# A nanobody against a Rhizobium Rap1a domain protein

How can one small protein surface suit charged side chains, exposed backbone and nonpolar groups all at once? Charges favor opposite charges, buried backbone needs hydrogen bonds, and nonpolar groups need a close fit. That is the problem our nanobody faces on a Rap1a immunity protein domain-containing protein from Rhizobium. Nothing here is measured in a lab: structures and outcomes alike are computed.

Target: MRVAGLVLTCLAMMTTTASAARADGMTVADFLAESHVNPKFLAAIGGAADGVRTMNVYLEVTRKQQKSFCIPPDLGLVPEQTREIAERYLRTHPDDAAKPSGLYALVVIYAYADAFPCRQARHRSERP

Starting nanobody: EVQLVESGGGLVQAGGSLRLSCVASGIIDDNSIMAWYRQPPGNERDWVATIISRSTSYADSVKGRFTVSRDNAKNTLYLQMNSLEPEDTATYYCWDFDYGIWGQGTLVTVSS

Backbone model:
């Protein structure tokens, strides 16, 4: 066994560790990408969806404030669908995609507002 | 102006199957958020299923029996309904969240 091969193996392990340490700069986009392979990230997206939907109702019913988004109350969304809505939103909002991953729930709010706007009695529903 | 047209409804025996179609006059694609709703006689319109890209969700009352799908090349949303029960009797509507429009509906009657 050659000494050069052993040194290369150690360097490769250090390089891999250094790449993982860059996760301290994880963005919302990285968080959503990780949710495709890590079920904890997908579950976090589902929890955020439940939390923001509950807060949205609380604001309207209890605080008499305008809802941030208008998802029909009986419409069920699975965590994968919330991820799809967020990914759709981020394709046109690169500044939000680049936000620190700790803001992923805020991005869910923005994405829901984009996909489910609270339409007024206006001509918008008559046009695409 | 975009329009949605549902079809495929009819009279069917309990335990039977039907496939509903919803044809859009505008473009639908993987970014479209579309849903099926149904309105039983004398009742409000209830959510049935939602599709976003390939991800689907269903009301508890239809899980395992109904399948929503989409053919973007044909601008068509489908609802495959199996093991139909009399309580599935309703007018079925499709909805597009981006266009914000309903179709005219197609009636499904499930007899015992």
């Amino acid at each position: 066994m050659r000494v050069a091969g052993l040194v290369l193996t150690c360097l490769a392990m250090m390089t891999t560790t250094a790449s993982a340490a860059r996760a301290d700069g994880m963005t919302v986009a990285d968080f959503l990408a990780e949710s495709h392979v890590n079920p904890k990230f997908l579950a976090a997206i589902g929890g955020a969806a439940d939390g923001v939907r509950t807060m949205n109702v609380y604001l309207e019913v209890t605080r008499k404030q305008q809802k941030s988004f208008c998802i029909p109350p009986d419409l069920g969304l699975v965590p994968e669908q919330t991820r799809e809505i967020a990914e759709r939103y981020l394709r046109t909002h690169p500044d939000d995609a680049a936000k620190p991953s700790g803001l992923y729930a805020l991005v869910v709010i923005y994405a829901y507002a984009d996909a489910f706007p609270c339409r007024q009695a206006r001509h918008r529903s008559e046009r695409p | 102006e975009v329009q949605l047209v549902e079809s495929g409804g009819g009279l069917v025996q309990a335990g039977g199957s039907l496939r509903l179609s919803c044809v859009a006059s505008g473009i639908i694609d993987d970014n479209s958020i579309m849903a099926w709703y149904r309105q039983p006689p004398g009742n409000e319109r209830d959510w049935v299923a939602t599709i976003i890209s390939r991800s689907t969700s269903y009301a508890d009352s239809v899980k395992g029996r109904f399948t929503v799908s989409r053919d973007n090349a044909k601008n068509t949303l489908y609802l495959q309904m199996n093991s139909l029960e009399p309580e599935d009797t309703a007018t079925y509507y499709c909805w597009d969240f981006d266009y914000g429009i309903w179709g005219q509906g197609t009636l499904v009657t499930v007899s015992s």

Numbering is sequential along each chain, not by an antibody scheme. Every mutation is in the nanobody, and the starting design is our first lead.

## CDR1 and its neighboring loops

Q: With asparagine in place of Ile33 and arginine in place of Tyr99, does predicted affinity rise or fall?

A: It falls sharply, leaving no reliable pose. Ile33 rests against target Arg88 and Phe116, while Tyr99 has no stable partner. Polar asparagine may suit that aromatic neighbor poorly.

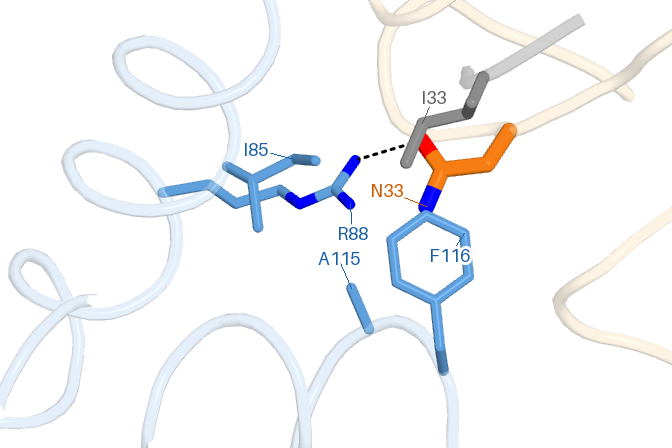
Asparagine (new, orange) in place of Ile33 (old, gray), with target Arg88 and Phe116 (blue). Dashes in these pictures mark polar contacts in a single prediction; the description keeps to bonds found in a majority of the models.

Q: Does a variant with glutamate in place of Ile33, histidine for Ile51, arginine for Ser57 and isoleucine for Phe97 retain, exceed or fall short of the current lead's predicted binding?

A: It falls far short, again without a dependable pose. Ser57's hydrogen bonds to target Gly76 and Gln81 are at stake, along with the packing of Ile33 and Phe97, so we cannot single out a cause.

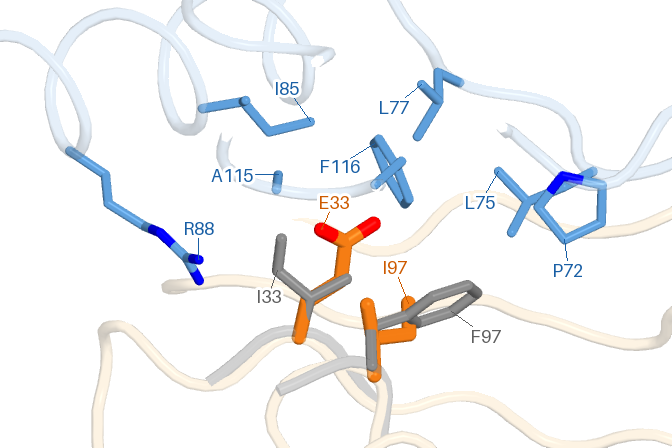
Ile97 and Glu33, overlaid on the earlier pose, with target Pro72, Leu75 and Phe116.

Q: Valine in place of Ile33 and glycine in place of Phe97 make a better predicted binder: agree or disagree?

A: Agree, and both carry forward. Val33 packs against target Ile85 and Phe116. Phe97's packing disappears, but the pose shifts: framework Tyr37 now meets target Pro72 and hydrogen-bonds to the backbone of Pro73 and Leu75, while Trp47 loses its bond to target Asp74. Less bulk plausibly permits this seating.

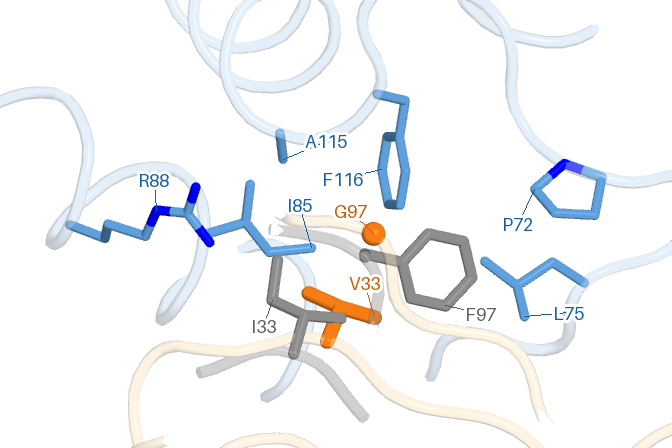
Gly97 and Val33, with target Pro72, Ile85 and Phe116.

Q: Do glutamate in place of Asn31 and asparagine in place of Ser55 strengthen predicted binding?

A: Yes, and this becomes the current lead. Position 31 trades a hydrogen bond to target Arg91 for a salt bridge, and Asn55 adds a hydrogen bond to target Glu84. Nanobody Asp29 also pairs with target Arg88, and Ser53 bonds to target Glu84. Better polar matching probably helps.

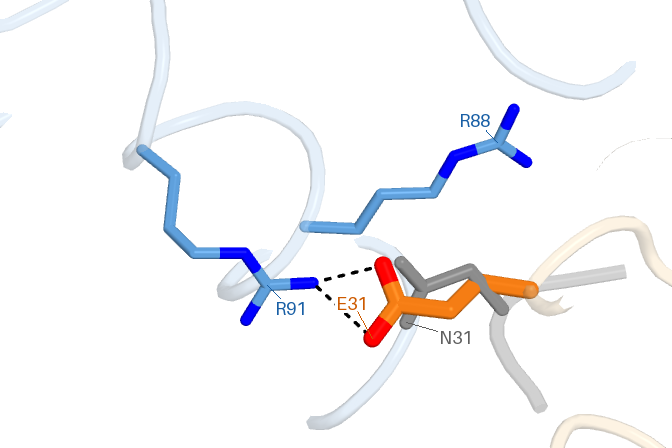
Glutamate in place of Asn31, with target Arg88 and Arg91.

## CDR3 and CDR2

Q: With lysine in place of Ser53 and isoleucine in place of Trp95, is affinity predicted to rise or fall?

A: Neither, so the current lead stays. Lys53 forms a salt bridge with target Glu84 but approaches the like-charged Arg91. Ile95 keeps target Pro72 while losing Leu75 and Phe116. Gains and losses may cancel.

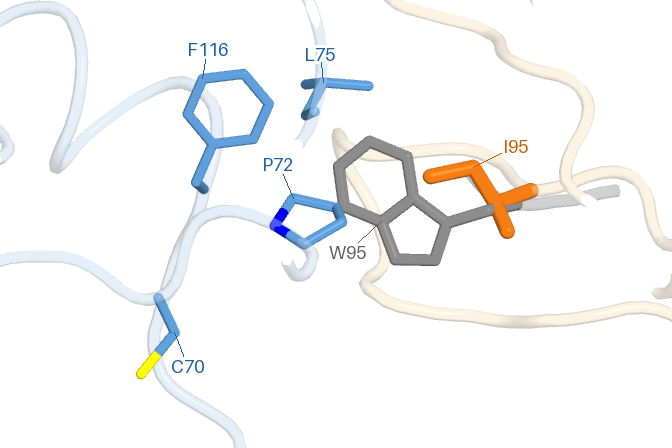
Isoleucine in place of Trp95, with target Pro72, Leu75 and Phe116.

Q: With leucine in place of Gly97 and threonine in place of Gly100, is modelled binding retained, exceeded or reduced?

A: It is greatly reduced. Leu97 reaches target Phe116, but the pose moves, separating Val33 from target Ile85 and Tyr37 from target Pro72. Added bulk may unseat the nanobody.

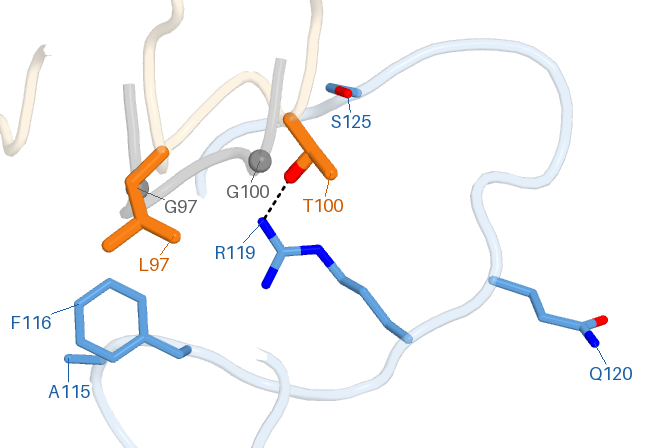
Leu97 and Thr100, with target Phe116 and Arg119.

Q: Leucine in place of Ile52, serine for Asn55, arginine for Asp98 and asparagine for Tyr99 improve predicted binding: agree or disagree?

A: Disagree; it is about equal, and the current lead stands. Leu52 covers the same target residues, Gln81, Glu84 and Ile85, and Ser55 still bonds to Glu84. Arg98 gives up the salt bridge to target Arg88, perhaps offset by new backbone bonds between CDR2 and target Glu84.

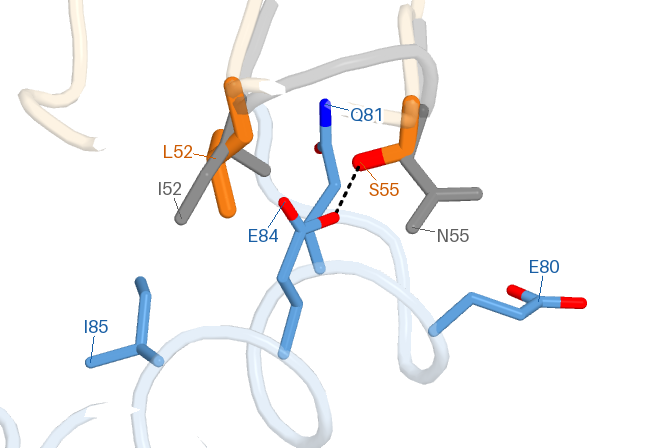
Leu52 and Ser55, with target Gln81, Glu84 and Ile85.

Q: Do histidine in place of Asn55 and leucine in place of Ser57 bring stronger computed binding?

A: No, it weakens greatly, and no credible pose emerges. Leucine lacks the hydroxyl that suits Ser57 to target Gln81 and the Gly76 backbone, though histidine may share the blame.

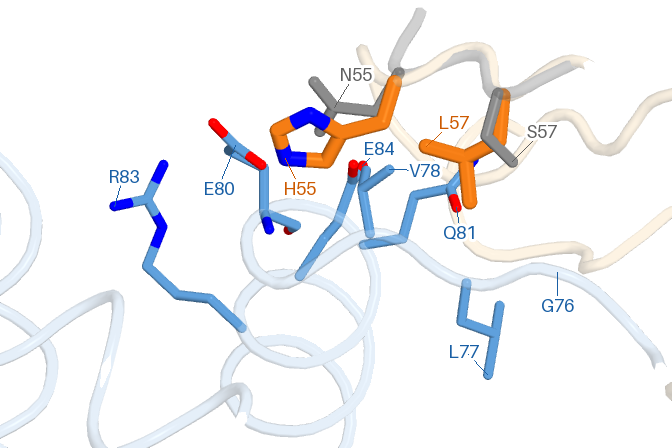
Leu57 and His55, overlaid on the earlier pose, with target Gly76, Gln81 and Glu84.

Q: Does restoring asparagine in place of Glu31 and phenylalanine in place of Gly97 gain or lose predicted affinity?

A: It loses heavily, and the pose becomes uncertain. Asparagine cannot form the salt bridge to target Arg91, and the ring may crowd the shifted interface. Yet the starting design docks with both, so context evidently matters.

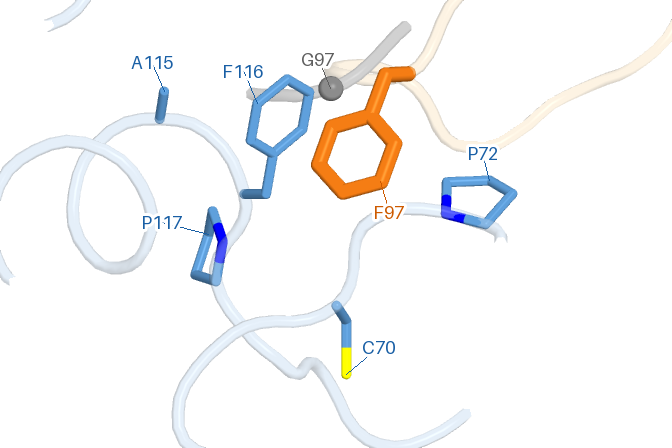
Phenylalanine in place of Gly97, with target Ala115, Phe116 and Pro117.

Q: Does lysine in place of Asn55, with isoleucine for Thr56, tyrosine for Asp98 and glutamine for Ile101, retain, exceed or fall short of the current lead's predicted binding?

A: It retains it, without displacing the lead. Lys55 lies against target Glu80, and Tyr98 against target Pro117 and Arg119. This packing may compensate for the salt bridges lost at nanobody positions 29, 31 and 98.

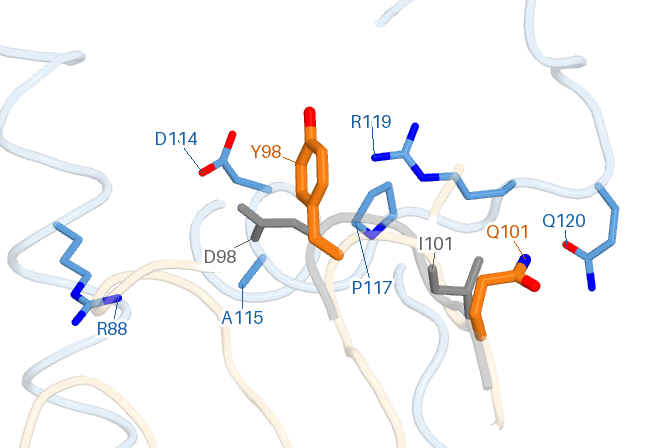
Tyr98 and Gln101, with target Arg88, Pro117 and Arg119.

Q: Glycine in place of Trp95 and tyrosine in place of Gly100 give a better modelled binder: agree or disagree?

A: Disagree; it is far worse. Tyr100 reaches target Cys70 and Pro72, but Gly95 leaves nothing to replace tryptophan's packing on target Pro72, Leu75 and Phe116. The pose shifts, and Tyr37 loses its packing too.

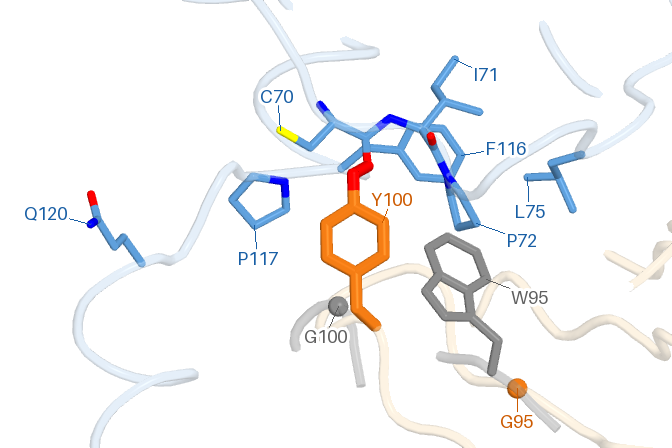
Tyr100 and Gly95, with target Cys70, Pro72, Leu75 and Phe116.

## The loops along the target's helix

Q: Does tyrosine in place of Asp29, with isoleucine for Thr56, arginine for Ser57 and proline for Gly100, strengthen predicted binding?

A: No, it weakens greatly. Arg57 lies along target Gly76 to Val78 and bonds to the Leu77 backbone, but serine's bonds to Gly76 and Gln81 vanish. Tyr29 also forfeits the salt bridge to target Arg88.

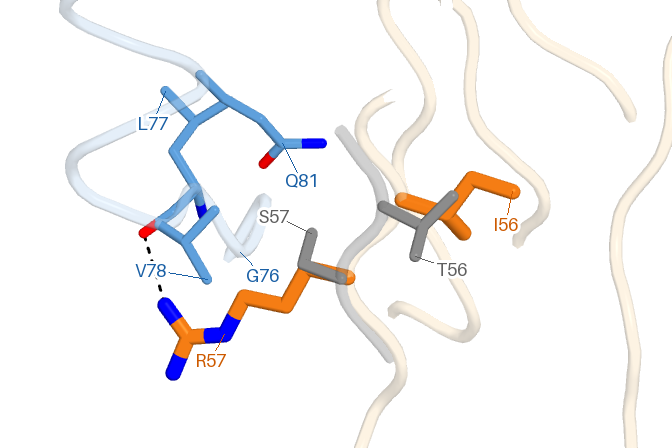
Arg57 and Ile56, with target Gly76, Leu77, Val78 and Gln81.

Q: With threonine in place of Ser53, arginine for Ser57, asparagine for Asp98 and isoleucine for Tyr99, does computed affinity rise or fall?

A: It falls steeply. Thr53 still bonds to target Glu84, and Asn98 loses a salt bridge that earlier variants could spare. Suspicion therefore rests on Arg57, which again abandons target Gln81.

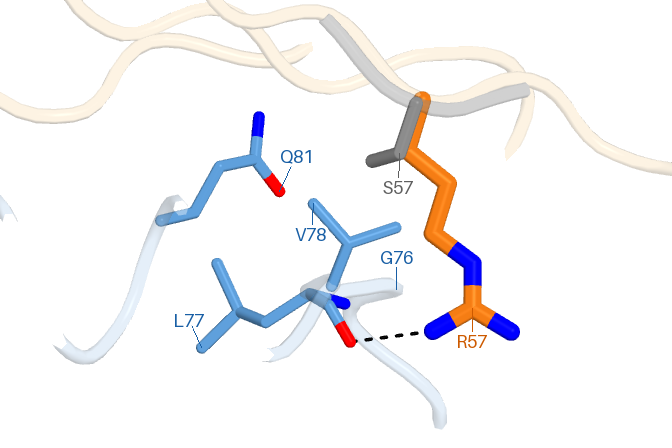
Arginine in place of Ser57, with target Gly76, Leu77 and Gln81.

Q: With glycine in place of Glu31 and asparagine in place of Ile52, does predicted binding match, exceed or fall short of the current lead's?

A: It falls far short, with no trustworthy pose. Glycine removes the charge facing target Arg91, and asparagine puts a polar group where isoleucine covers target Ile85. Either could matter.

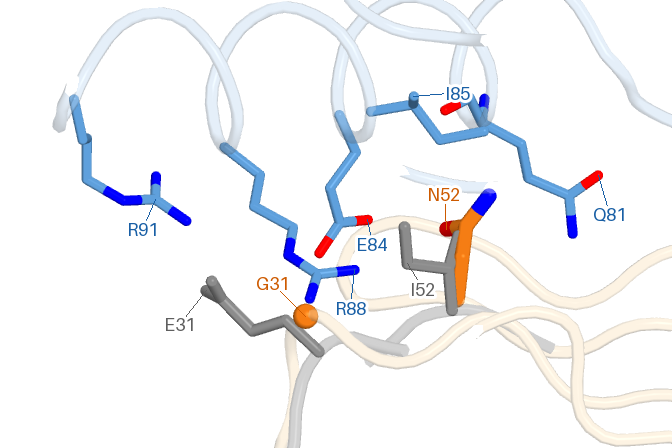
Asn52 and Gly31, overlaid on the earlier pose, with target Ile85 and Arg91.

Q: Histidine in place of Asn55 and arginine in place of Gly100 improve modelled binding: agree or disagree?

A: Disagree; it is much worse. His55 meets target Glu80 but drops the hydrogen bond to Glu84, while Arg100 meets target Pro117 and Asp98 loses its backbone bond to target Arg119. Lys55 makes similar contacts without a decline, so replacing Gly100 may be the greater cost.

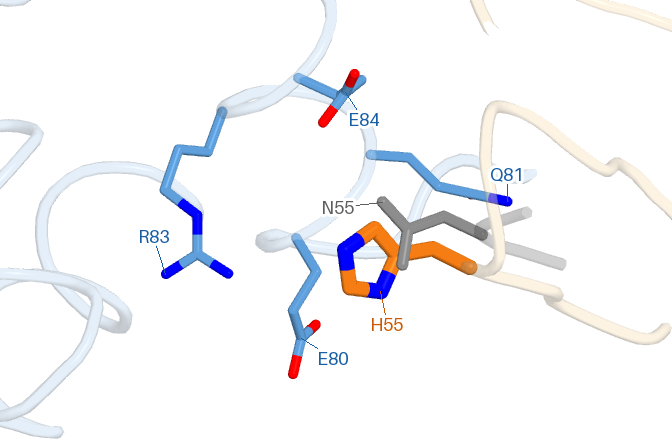
Histidine in place of Asn55, with target Glu80, Gln81 and Glu84.

Q: Does serine in place of Asp29, with aspartate for Ser32, isoleucine for Asn55 and serine for Tyr99, bring stronger predicted binding?

A: Yes, and all four carry forward. Ile55 packs across target Glu80, Gln81 and Glu84, keeping the backbone bond to Gln81, and Trp95 adds target Ile71. Positions 29 and 98 lose their salt bridges to target Arg88, and Asp32 and Ser99 only graze the target. Packing on the carbon stems of polar side chains may explain the gain, though no mutation is isolated.

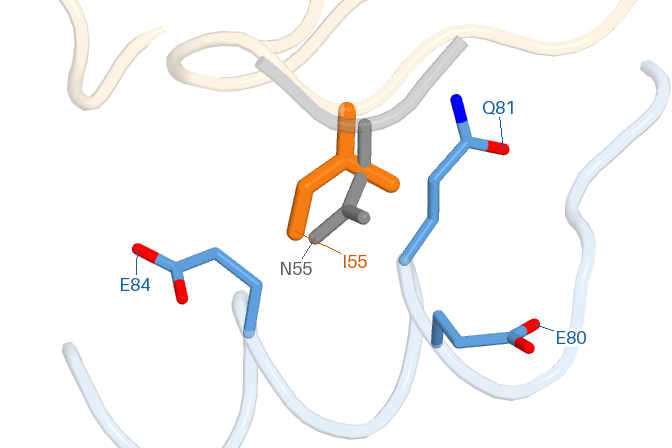
Isoleucine in place of Asn55, with target Glu80, Gln81 and Glu84.

Q: With isoleucine in place of both Val33 and Thr56, is affinity predicted to rise or fall?

A: It falls, so the current lead stays. Ile33 touches the same target residues, Ile85 and Phe116, but the pose shifts, parting Ile55 from target Glu84 and Trp95 from target Ile71. Since Ile56 remains peripheral, the extra carbon at 33 is the likelier cause.

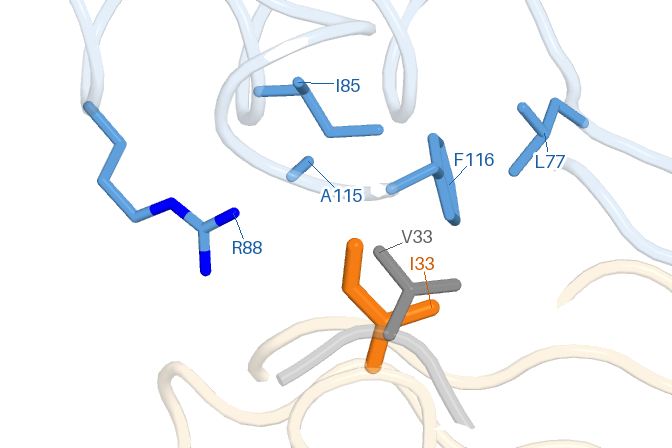
Isoleucine in place of Val33, with target Ile85 and Phe116.

## The whole interface

The best design carries Ser29, Glu31, Asp32, Val33, Ile55, Gly97 and Ser99, and is predicted to bind far better than the start.

Final nanobody: EVQLVESGGGLVQAGGSLRLSCVASGIISDEDVMAWYRQPPGNERDWVATIISRITSYADSVKGRFTVSRDNAKNTLYLQMNSLEPEDTATYYCWDGDSGIWGQGTLVTVSS

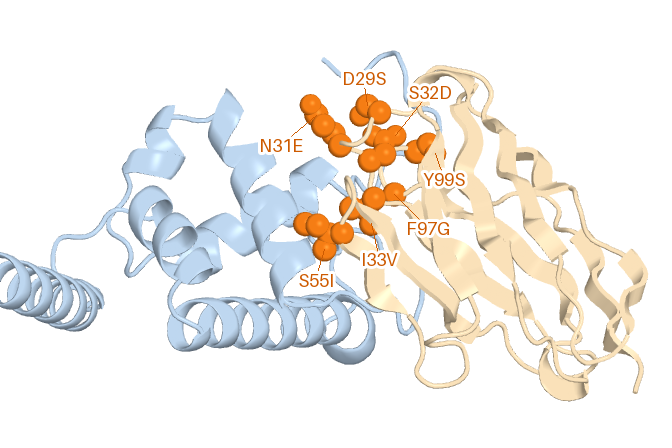
The final complex, target pale blue and nanobody pale orange, with changed side chains as orange spheres.

The predictions favor close nonpolar packing: valine at nanobody position 33 against target Ile85 and Phe116, branched nonpolar side chains at 52 and 55 along the helix, and aromatic Tyr37, Trp47 and Trp95 over the target loop from Ile71 to Gly76. They favor small, hydrogen-bonding Ser57 beside target Gly76 and Gln81, supported by Thr50. An acidic CDR1 suits target Arg88, finally paired with nanobody Asp30, although individual salt bridges appear dispensable.

Judging from mutations always made in combination, the predictions argue against polar residues at 33 or 52, bulk at 57 or 97, histidine at 55, stripping the side chain from 95, and replacing Gly100.